# Side-chain changes in a minibinder against a Bdellovibrio HPt domain

The binder covered a mostly helical surface of an HPt domain-containing protein from Bdellovibrio, where hydrophobic side chains and small residues lay among charged and polar ones. All structures and outcomes here were computed, and none was measured.

Target sequence: MEIDSDLVGVSKQLRALSGFDSHAFNHLLEDTTANTVLRILARFCVSLNECIPALERGSISGESEVVWKAAHKLAGSAEMLGFKEFGKRSKDLSWQLKQSEHIGENLEDVTLYVAQARQLAIHLEAVFPNQKRYL

Starting binder, 93 residues: RRRRERRERRRELIRELREIIRLLRKFLRSLERGDEDAFYYASEDMADILFDVAYELIKDYFNDPDPEIRRLFRELRRLADEIKRRVRRRRRR

Here is the predicted structure of the unmutated complex.
Amino acid sequence: MEIDSDLVGVSKQLRALSGFDSHAFNHLLEDTTANTVLRILARFCVSLNECIPALERGSISGESEVVWKAAHKLAGSAEMLGFKEFGKRSKDLSWQLKQSEHIGENLEDVTLYVAQARQLAIHLEAVFPNQKRYL
Amino acid sequence: RRRRERRERRRELIRELREIIRLLRKFLRSLERGDEDAFYYASEDMADILFDVAYELIKDYFNDPDPEIRRLFRELRRLADEIKRRVRRRRRR
Repeated sequence: MEIDSDLVGVSKQLRALSGFDSHAFNHLLEDTTANTVLRILARFCVSLNECIPALERGSISGESEVVWKAAHKLAGSAEMLGFKEFGKRSKDLSWQLKQSEHIGENLEDVTLYVAQARQLAIHLEAVFPNQKRYL
Repeated sequence: RRRRERRERRRELIRELREIIRLLRKFLRSLERGDEDAFYYASEDMADILFDVAYELIKDYFNDPDPEIRRLFRELRRLADEIKRRVRRRRRR
């Protein structure tokens, strides 16, 4: 059906991403169905797009807590879906900022992370344009 | 025709809920084993995402008399809460 076609197309494009963890993605597919994987991915896209404005506001305001909470939210789900590098950076940044009361010395790392999050969101819109069907 | 479609949708819902339960159980087992990756796969956020997916599937069926749907949703909530509890314990050094 159309669900299987969506998964094939999305999967192909995701596996072509530099640093994508096909093993993690395959593991998820083995545990559940195409429809459920696409629903999980769609929910991750929503979470990512909701977090990006929070990350941007936090980087401008200097509020460490706003940034690390958003990064922590994305870490586990990103790696489960196969975005291993982004997931690891999310976790590392979250821990760094949780240890620090203000962004200050971490601003360069935060700025880079926000750019990475935006690039992932743009890519996911391109490879999964019908994601709203799975919400 | 309309009744057949409703019954078919209910069967699909039950199948999908069982799949999400299976996934949550796998994450919980990983946490119980203490795998290095377990904290990663079974994060609070991942438990929340899986529960939210399940909630959106079931929300129109909350008053459905089918006891299997109600049983599956209770099990989903229990699993998500247990994963979150264990993740919170491990997050504290």

Each round altered the reference, meaning the best design so far, and was compared with it. All changes were made in the binder.

## Round 1: R22K, K26N

R22K and K26N, both in helix 1, left computed binding about level, and neither was kept. Binder residue 22 grazed the target's Asp31 as either arginine or lysine, while neutral Asn26 gave up the salt bridge that Lys26 had made there. That bridge apparently contributed little.

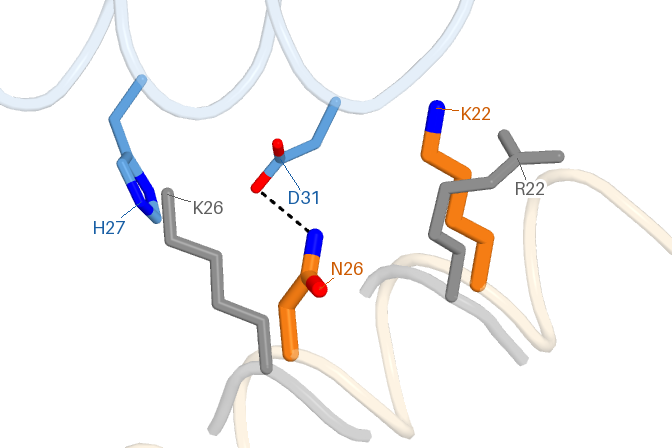
K26N and R22K near target His27 and Asp31, with old side chains gray, new ones orange and target residues blue. The close-ups each come from a single predicted structure, whose polar contacts are dashed; some don't hold up in repeat predictions, and the text doesn't count them.

## Round 2: D45H

With D45H, in helix 3, computed binding went up sharply, and the variant became the reference. Asp45 had only packed against the target's Lys73. His45 packed against target Lys73 and Ser77 and hydrogen-bonded to Ser47, Ser77 and the Lys73 backbone. Its ring, which offers both a flat face and polar nitrogens, probably suited this polar site. Binder Glu16 also gained a salt bridge to target Arg39.

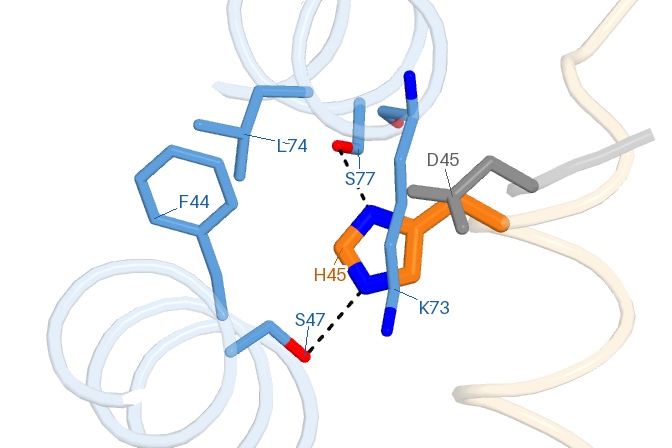
D45H with target Phe44, Ser47, Lys73, Leu74 and Ser77.

## Round 3: F27Y, H45D

F27Y in helix 1 and the reversal H45D were predicted to destabilize the complex greatly and were discarded. Tyr27 rested on the target's Met80, as Phe27 had. Asp45 bonded to both target serines and formed a salt bridge with Lys73, but lacked histidine's backbone bond and packing on Ser77. The binder shifted. Losing histidine was the likelier cause, given round 2.

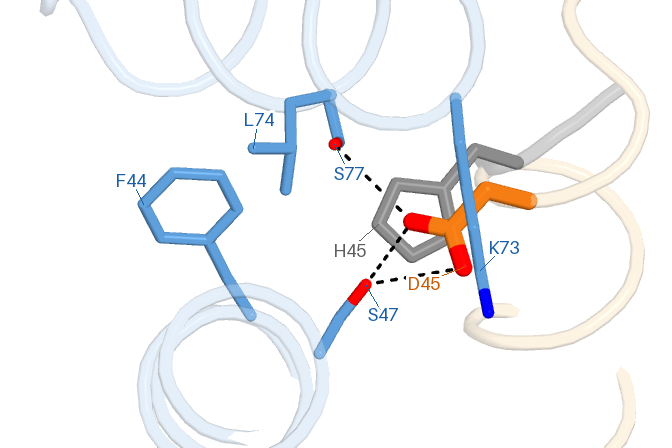
H45D with target Phe44, Ser47, Lys73, Leu74 and Ser77.

## Round 4: F27I, M46H

Computed binding went down steeply with F27I and M46H, so the reference stood. Ile27 lost phenylalanine's contact with the target's Met80. In helix 3, Met46 had spanned target Ile40, Ser77 and Met80, whereas the stiffer, more polar His46 reached only Met80. Both changes thinned the hydrophobic packing, and either could have been responsible.

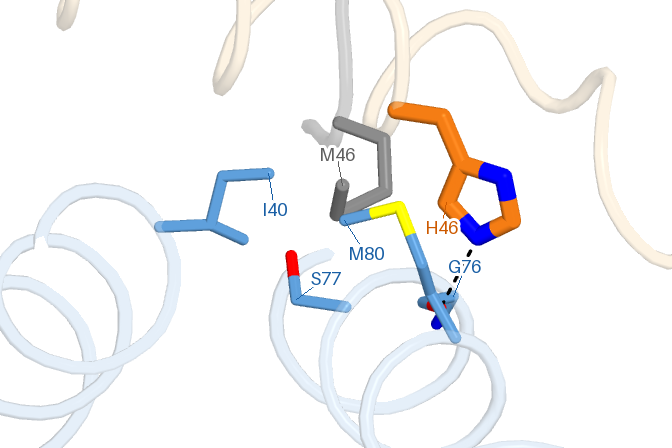
M46H among target Ile40, Gly76, Ser77 and Met80.

## Round 5: S43P, L57Y, D60E

S43P, L57Y and D60E, all in helix 3, were predicted to stabilize the complex and were carried forward. Leu57 had only brushed the target's Arg39; Tyr57 packed against it and hydrogen-bonded to Asn35 and Thr36, including the Thr36 backbone. Pro43 lost serine's contact with target Gly76, and residue 60 made no lasting contact in either form. The binder moved, bringing its Tyr40 onto target Lys91 and its Tyr41 onto Ala75 and Gly76. The gain could not be assigned to one change.

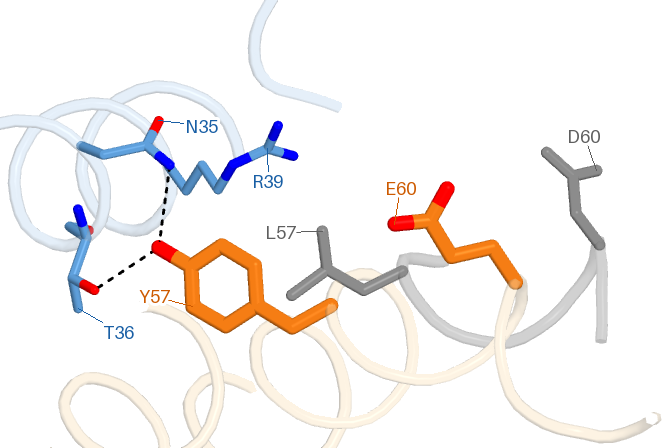
L57Y and D60E near target Asn35, Thr36 and Arg39.

## Round 6: L23F, F39L, A42I

L23F, F39L and A42I sent computed binding far down and were dropped. In the reference, Leu23 of helix 1 lay against target Leu28, Asp31 and Thr32, while Phe39 of helix 2 skimmed target His72 and the loop residue Ala42 packed on it. The variant had no reliable placement. Crowding at 23 or 42 was plausible, but no new contacts could be examined.

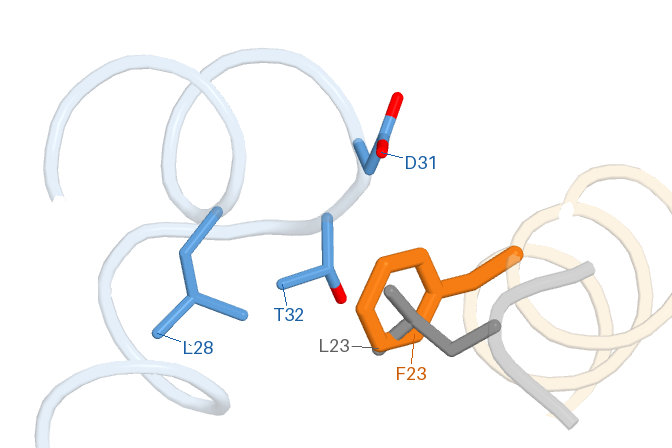
L23F with target Leu28, Asp31 and Thr32.

## Round 7: L23I, A42F, V53I

A large destabilization was predicted for L23I, A42F and V53I, and none was retained. Ile23 lost leucine's contact with the target's Leu28. Phe42 lay on target Gly76, Glu79 and Met80 instead of His72, and in helix 3, Ile53 kept target Arg39 but exchanged Arg43 for Ile40. Binder Glu44 lost its hydrogen bond to target His72, suggesting that the added bulk displaced existing contacts.

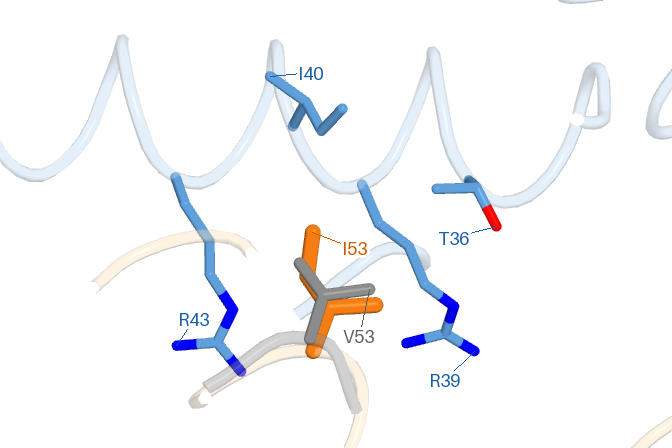
V53I with target Thr36, Arg39, Ile40 and Arg43.

## Round 8: E16D, Y57F

E16D in helix 1, combined with Y57F, brought computed binding down markedly, leaving the reference in place. Binder residue 16 stayed marginal, near target Thr33. Phe57 still packed on the target's Arg39 but, lacking a hydroxyl, made none of tyrosine's hydrogen bonds to Asn35 and Thr36. Their loss was the most evident explanation.

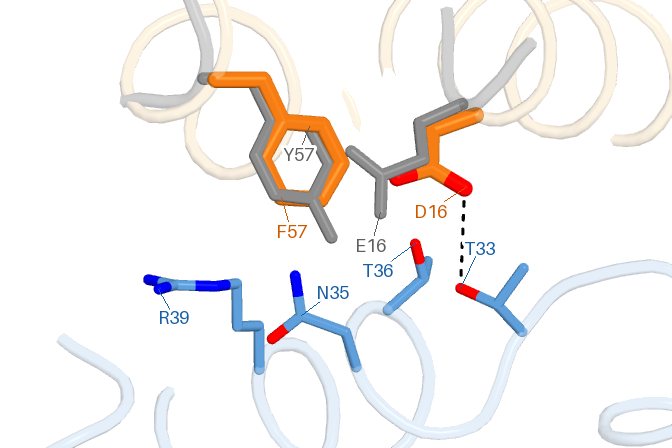
Y57F and E16D near target Thr33, Asn35, Thr36 and Arg39.

## Round 9: Y41Q, V53Q

Y41Q in helix 2 and V53Q were predicted to destabilize the complex severely and were rejected. Tyr41 had covered target Ala75, Gly76, Glu79 and Lys91, with hydrogen bonds to Glu79 and, backbone to backbone, Gly76. Val53 had packed against target Arg39 and Arg43. The variant's position was uncertain, perhaps because flexible, polar glutamine replaced those packing surfaces poorly.

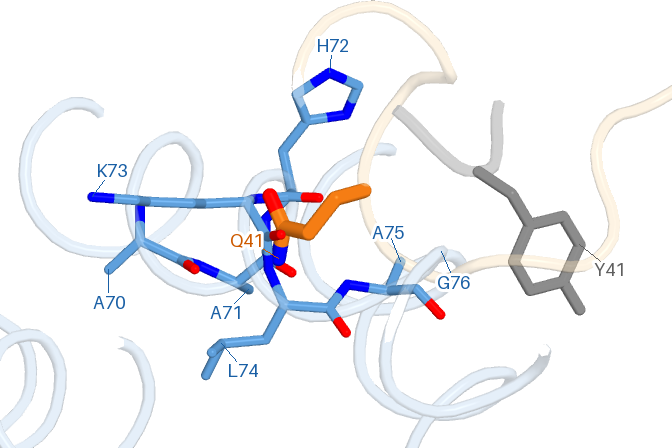
Y41Q, with the variant laid onto the earlier design's pose, beside target Ala70 through Gly76.

## Round 10: A42Q

A42Q alone made computed binding go down drastically and was not kept. The small methyl group of Ala42 had sat against the target's His72, and with glutamine no dependable arrangement emerged. This loop position probably had little room for a longer side chain in the reference's orientation.

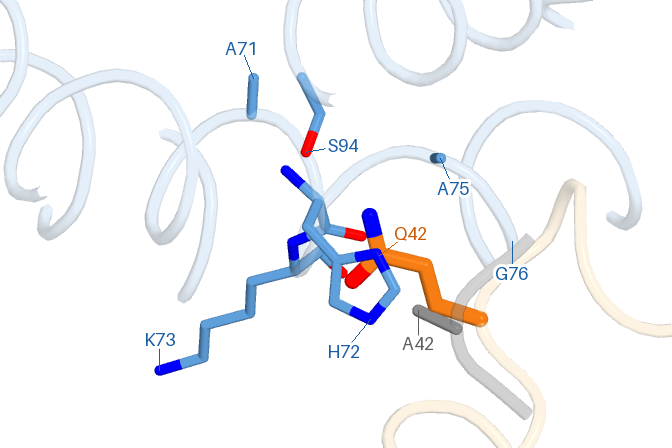
A42Q, with the variant laid onto the earlier design's pose, near target Ala71, His72, Lys73, Ala75, Gly76 and Ser94.

## Round 11: F39M, Y41Q, E44L

For F39M, Y41Q and E44L, the prediction was a much less stable complex, and the reference was unchanged. Met39 lost phenylalanine's faint contact with the target's His72, and Leu44, in helix 3, could not replace glutamate's hydrogen bond to it. Of tyrosine's partners, Gln41 retained only target Lys91. New hydrogen bonds from binder His45 evidently did not compensate.

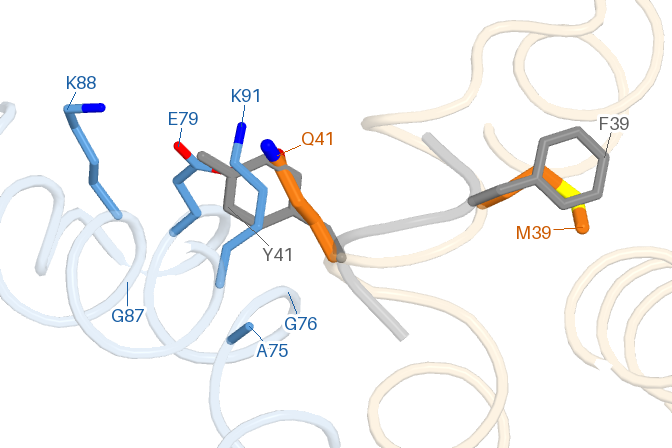
Y41Q and F39M near target Ala75, Gly76, Glu79, Gly87, Lys88 and Lys91.

## Round 12: Y41P

Y41P was predicted to destabilize the complex strongly and was set aside. Pro41 made only a backbone hydrogen bond to the target's His72, losing all of tyrosine's contacts, and binder Tyr40 and Met46 lost packing too. Proline has neither an aromatic face nor a backbone NH. This single change supported a central role for Tyr41, although backbone distortion may have added to the cost.

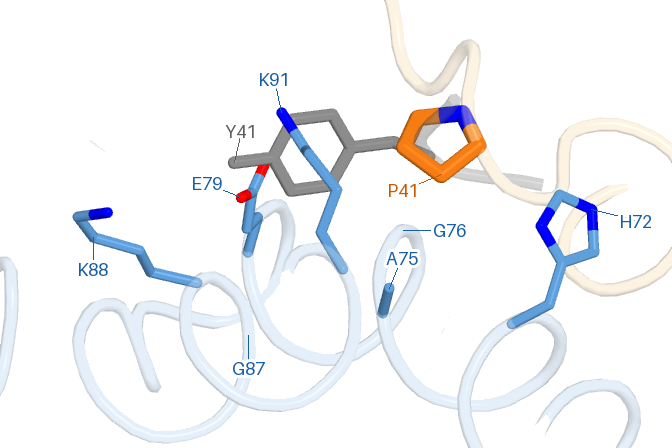
Y41P with target His72, Ala75, Gly76, Glu79, Gly87, Lys88 and Lys91.

## Round 13: R22D, E44R

Computed binding went far down after the charge reversals R22D and E44R, which were abandoned. Arg22 had been close to the target's Asp31, and Glu44 had hydrogen-bonded to its His72. The variant could not be placed with confidence. Repulsion between Asp22 and target Asp31, or loss of the hydrogen-bond acceptor at 44, might have contributed.

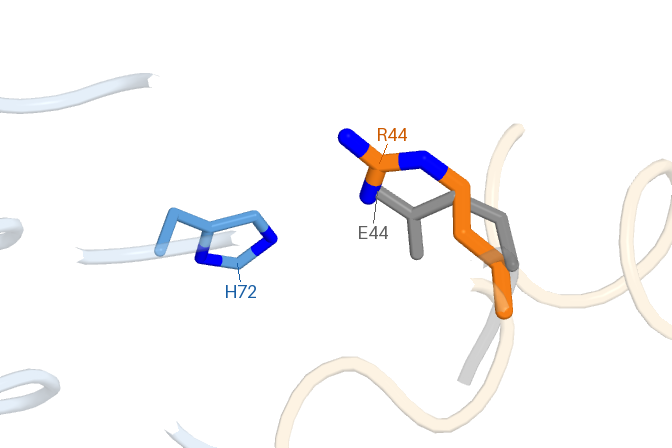
E44R beside target His72.

## Round 14: E16D, E56Q

With E16D and E56Q, computed binding went up, and this variant became the reference. Binder residue 16 remained peripheral, and Gln56 in helix 3 only grazed target Arg39, Arg43 and Leu135, as glutamate had. These contacts did not explain the gain, though binder Glu60 acquired a salt bridge to target Arg39. The tolerance of Asp16 here pointed further to Y57F as the cause of the decline in round 8.

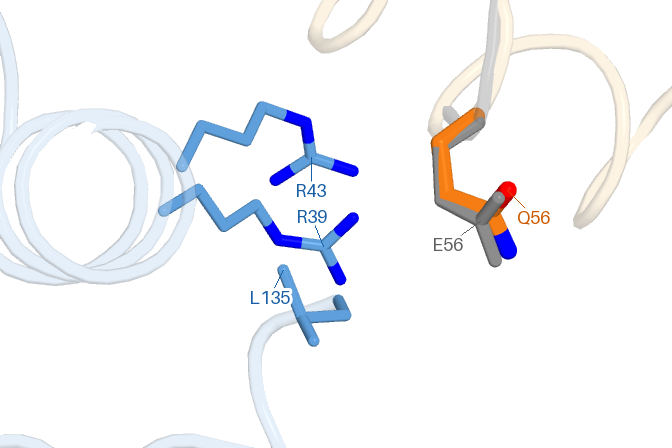
E56Q near target Arg39, Arg43 and Leu135.

## Round 15: F27A, A42T, Y57D

F27A, A42T and Y57D were predicted to destabilize the complex considerably and went no further. Ala27 no longer reached the target's Met80, and Thr42 left target His72 to hydrogen-bond with Glu79. Asp57 traded tyrosine's packing and hydrogen bonds for a salt bridge to target Arg39. The binder shifted, taking its Tyr40 off target Lys91 and Trp95. The new polar contacts seemed a poor exchange for aromatic packing.

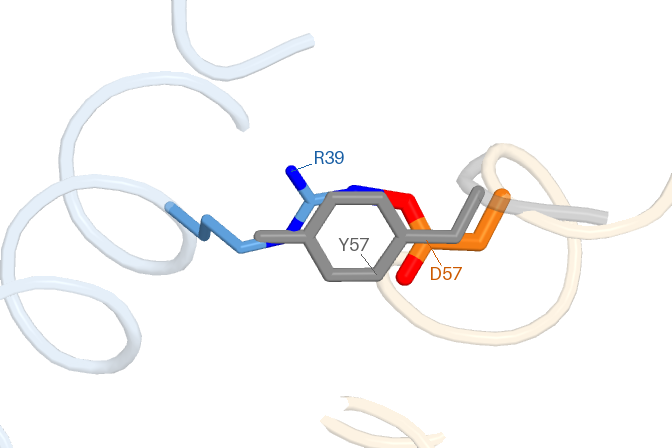
Y57D beside target Arg39, with the old binder laid onto the new pose.

## Round 16: D37E

D37E, in helix 2, made no appreciable difference to computed binding and was not adopted. Both acids only skirted the target's Lys91, so the longer side chain kept the charge without gaining a firm contact.

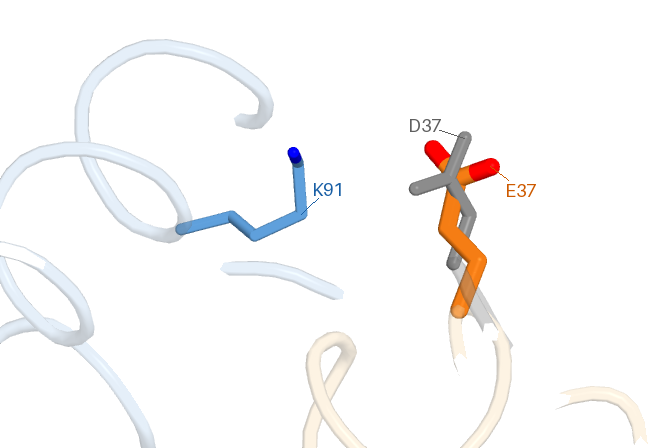
D37E near target Lys91.

## Round 17: L23M, F27V

L23M and F27V took computed binding down substantially, and the reference held. Met23 kept leucine's contact with the target's Asp31 but lost Leu28, and the small Val27 fell short of target Met80. Binder Tyr40 and Tyr41 also lost contacts, suggesting that poorer packing along helix 1 was felt across the interface.

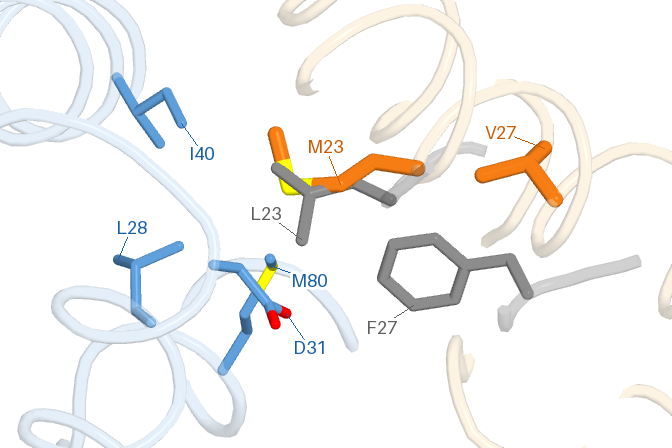
L23M and F27V with target Leu28, Asp31, Ile40 and Met80.

## Round 18: L50M, Q56M

The helix 3 changes L50M and Q56M were predicted to destabilize the complex greatly and were not kept. Leu50 had packed on the target's Ile40, whereas Met50 lay against Met80. Met56 settled on target Leu135, which glutamine had only brushed, and binder Val53 moved from target Arg43 to Ile40. Hydrophobic contacts were rearranged, but this did not clearly account for so large a loss.

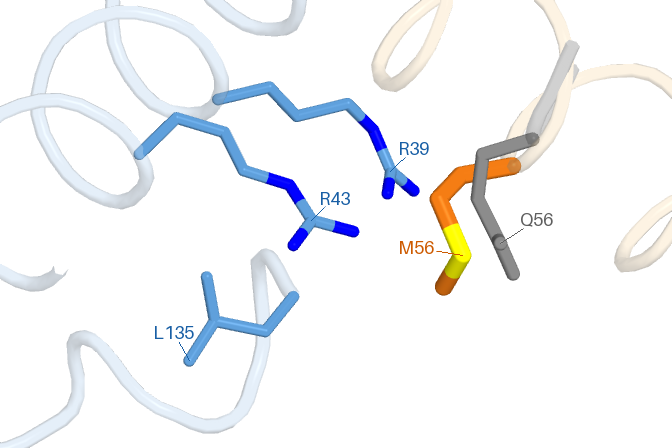
Q56M with target Arg39, Arg43 and Leu135.

## The resulting design

The best design came from round 14 and carried E16D, S43P, D45H, E56Q, L57Y and D60E. Its computed binding was far above that of the start, and its interface was modelled with confidence.

Final sequence: RRRRERRERRRELIRDLREIIRLLRKFLRSLERGDEDAFYYAPEHMADILFDVAYQYIKEYFNDPDPEIRRLFRELRRLADEIKRRVRRRRRR

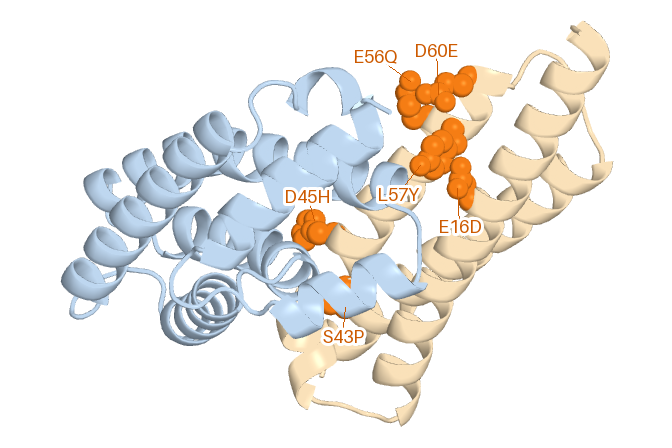
The whole final complex, with the target pale blue, the binder pale orange and side chains that differ from the start as orange spheres.

## What the predictions favored on this target

The clearest preferences, each tested by a single change, were at binder positions 41, 42 and 45. Tyr41 spread its ring over the target surface around Ala75 and Gly76, and Ala42 fitted against target His72. Histidine was much preferred to aspartate at 45, beside target Lys73, although its hydrogen bonds from round 2 were absent from the final model.

Evidence from combined changes favored tyrosine at 57, with a ring for target Arg39 and a hydroxyl for Asn35 and Thr36, and a hydrogen-bond acceptor at 44 for target His72. It also favored hydrophobic side chains of the original shapes: Leu23 on target Leu28, Phe27 and Met46 on Met80, Leu50 on Ile40, and Val53 against Arg39 and Arg43. In the final model, binder Tyr40 packed on target Lys91 and Trp95, while binder Asp52 and Glu60 paired with target Arg43 and Arg39, respectively.

The predictions argued against enlarging residue 42, shrinking residue 27, or replacing either Tyr41 or Tyr57. New salt bridges did not rescue variants that had lost packing, and the changes tried at the peripheral positions 26 and 37 offered no predicted benefit.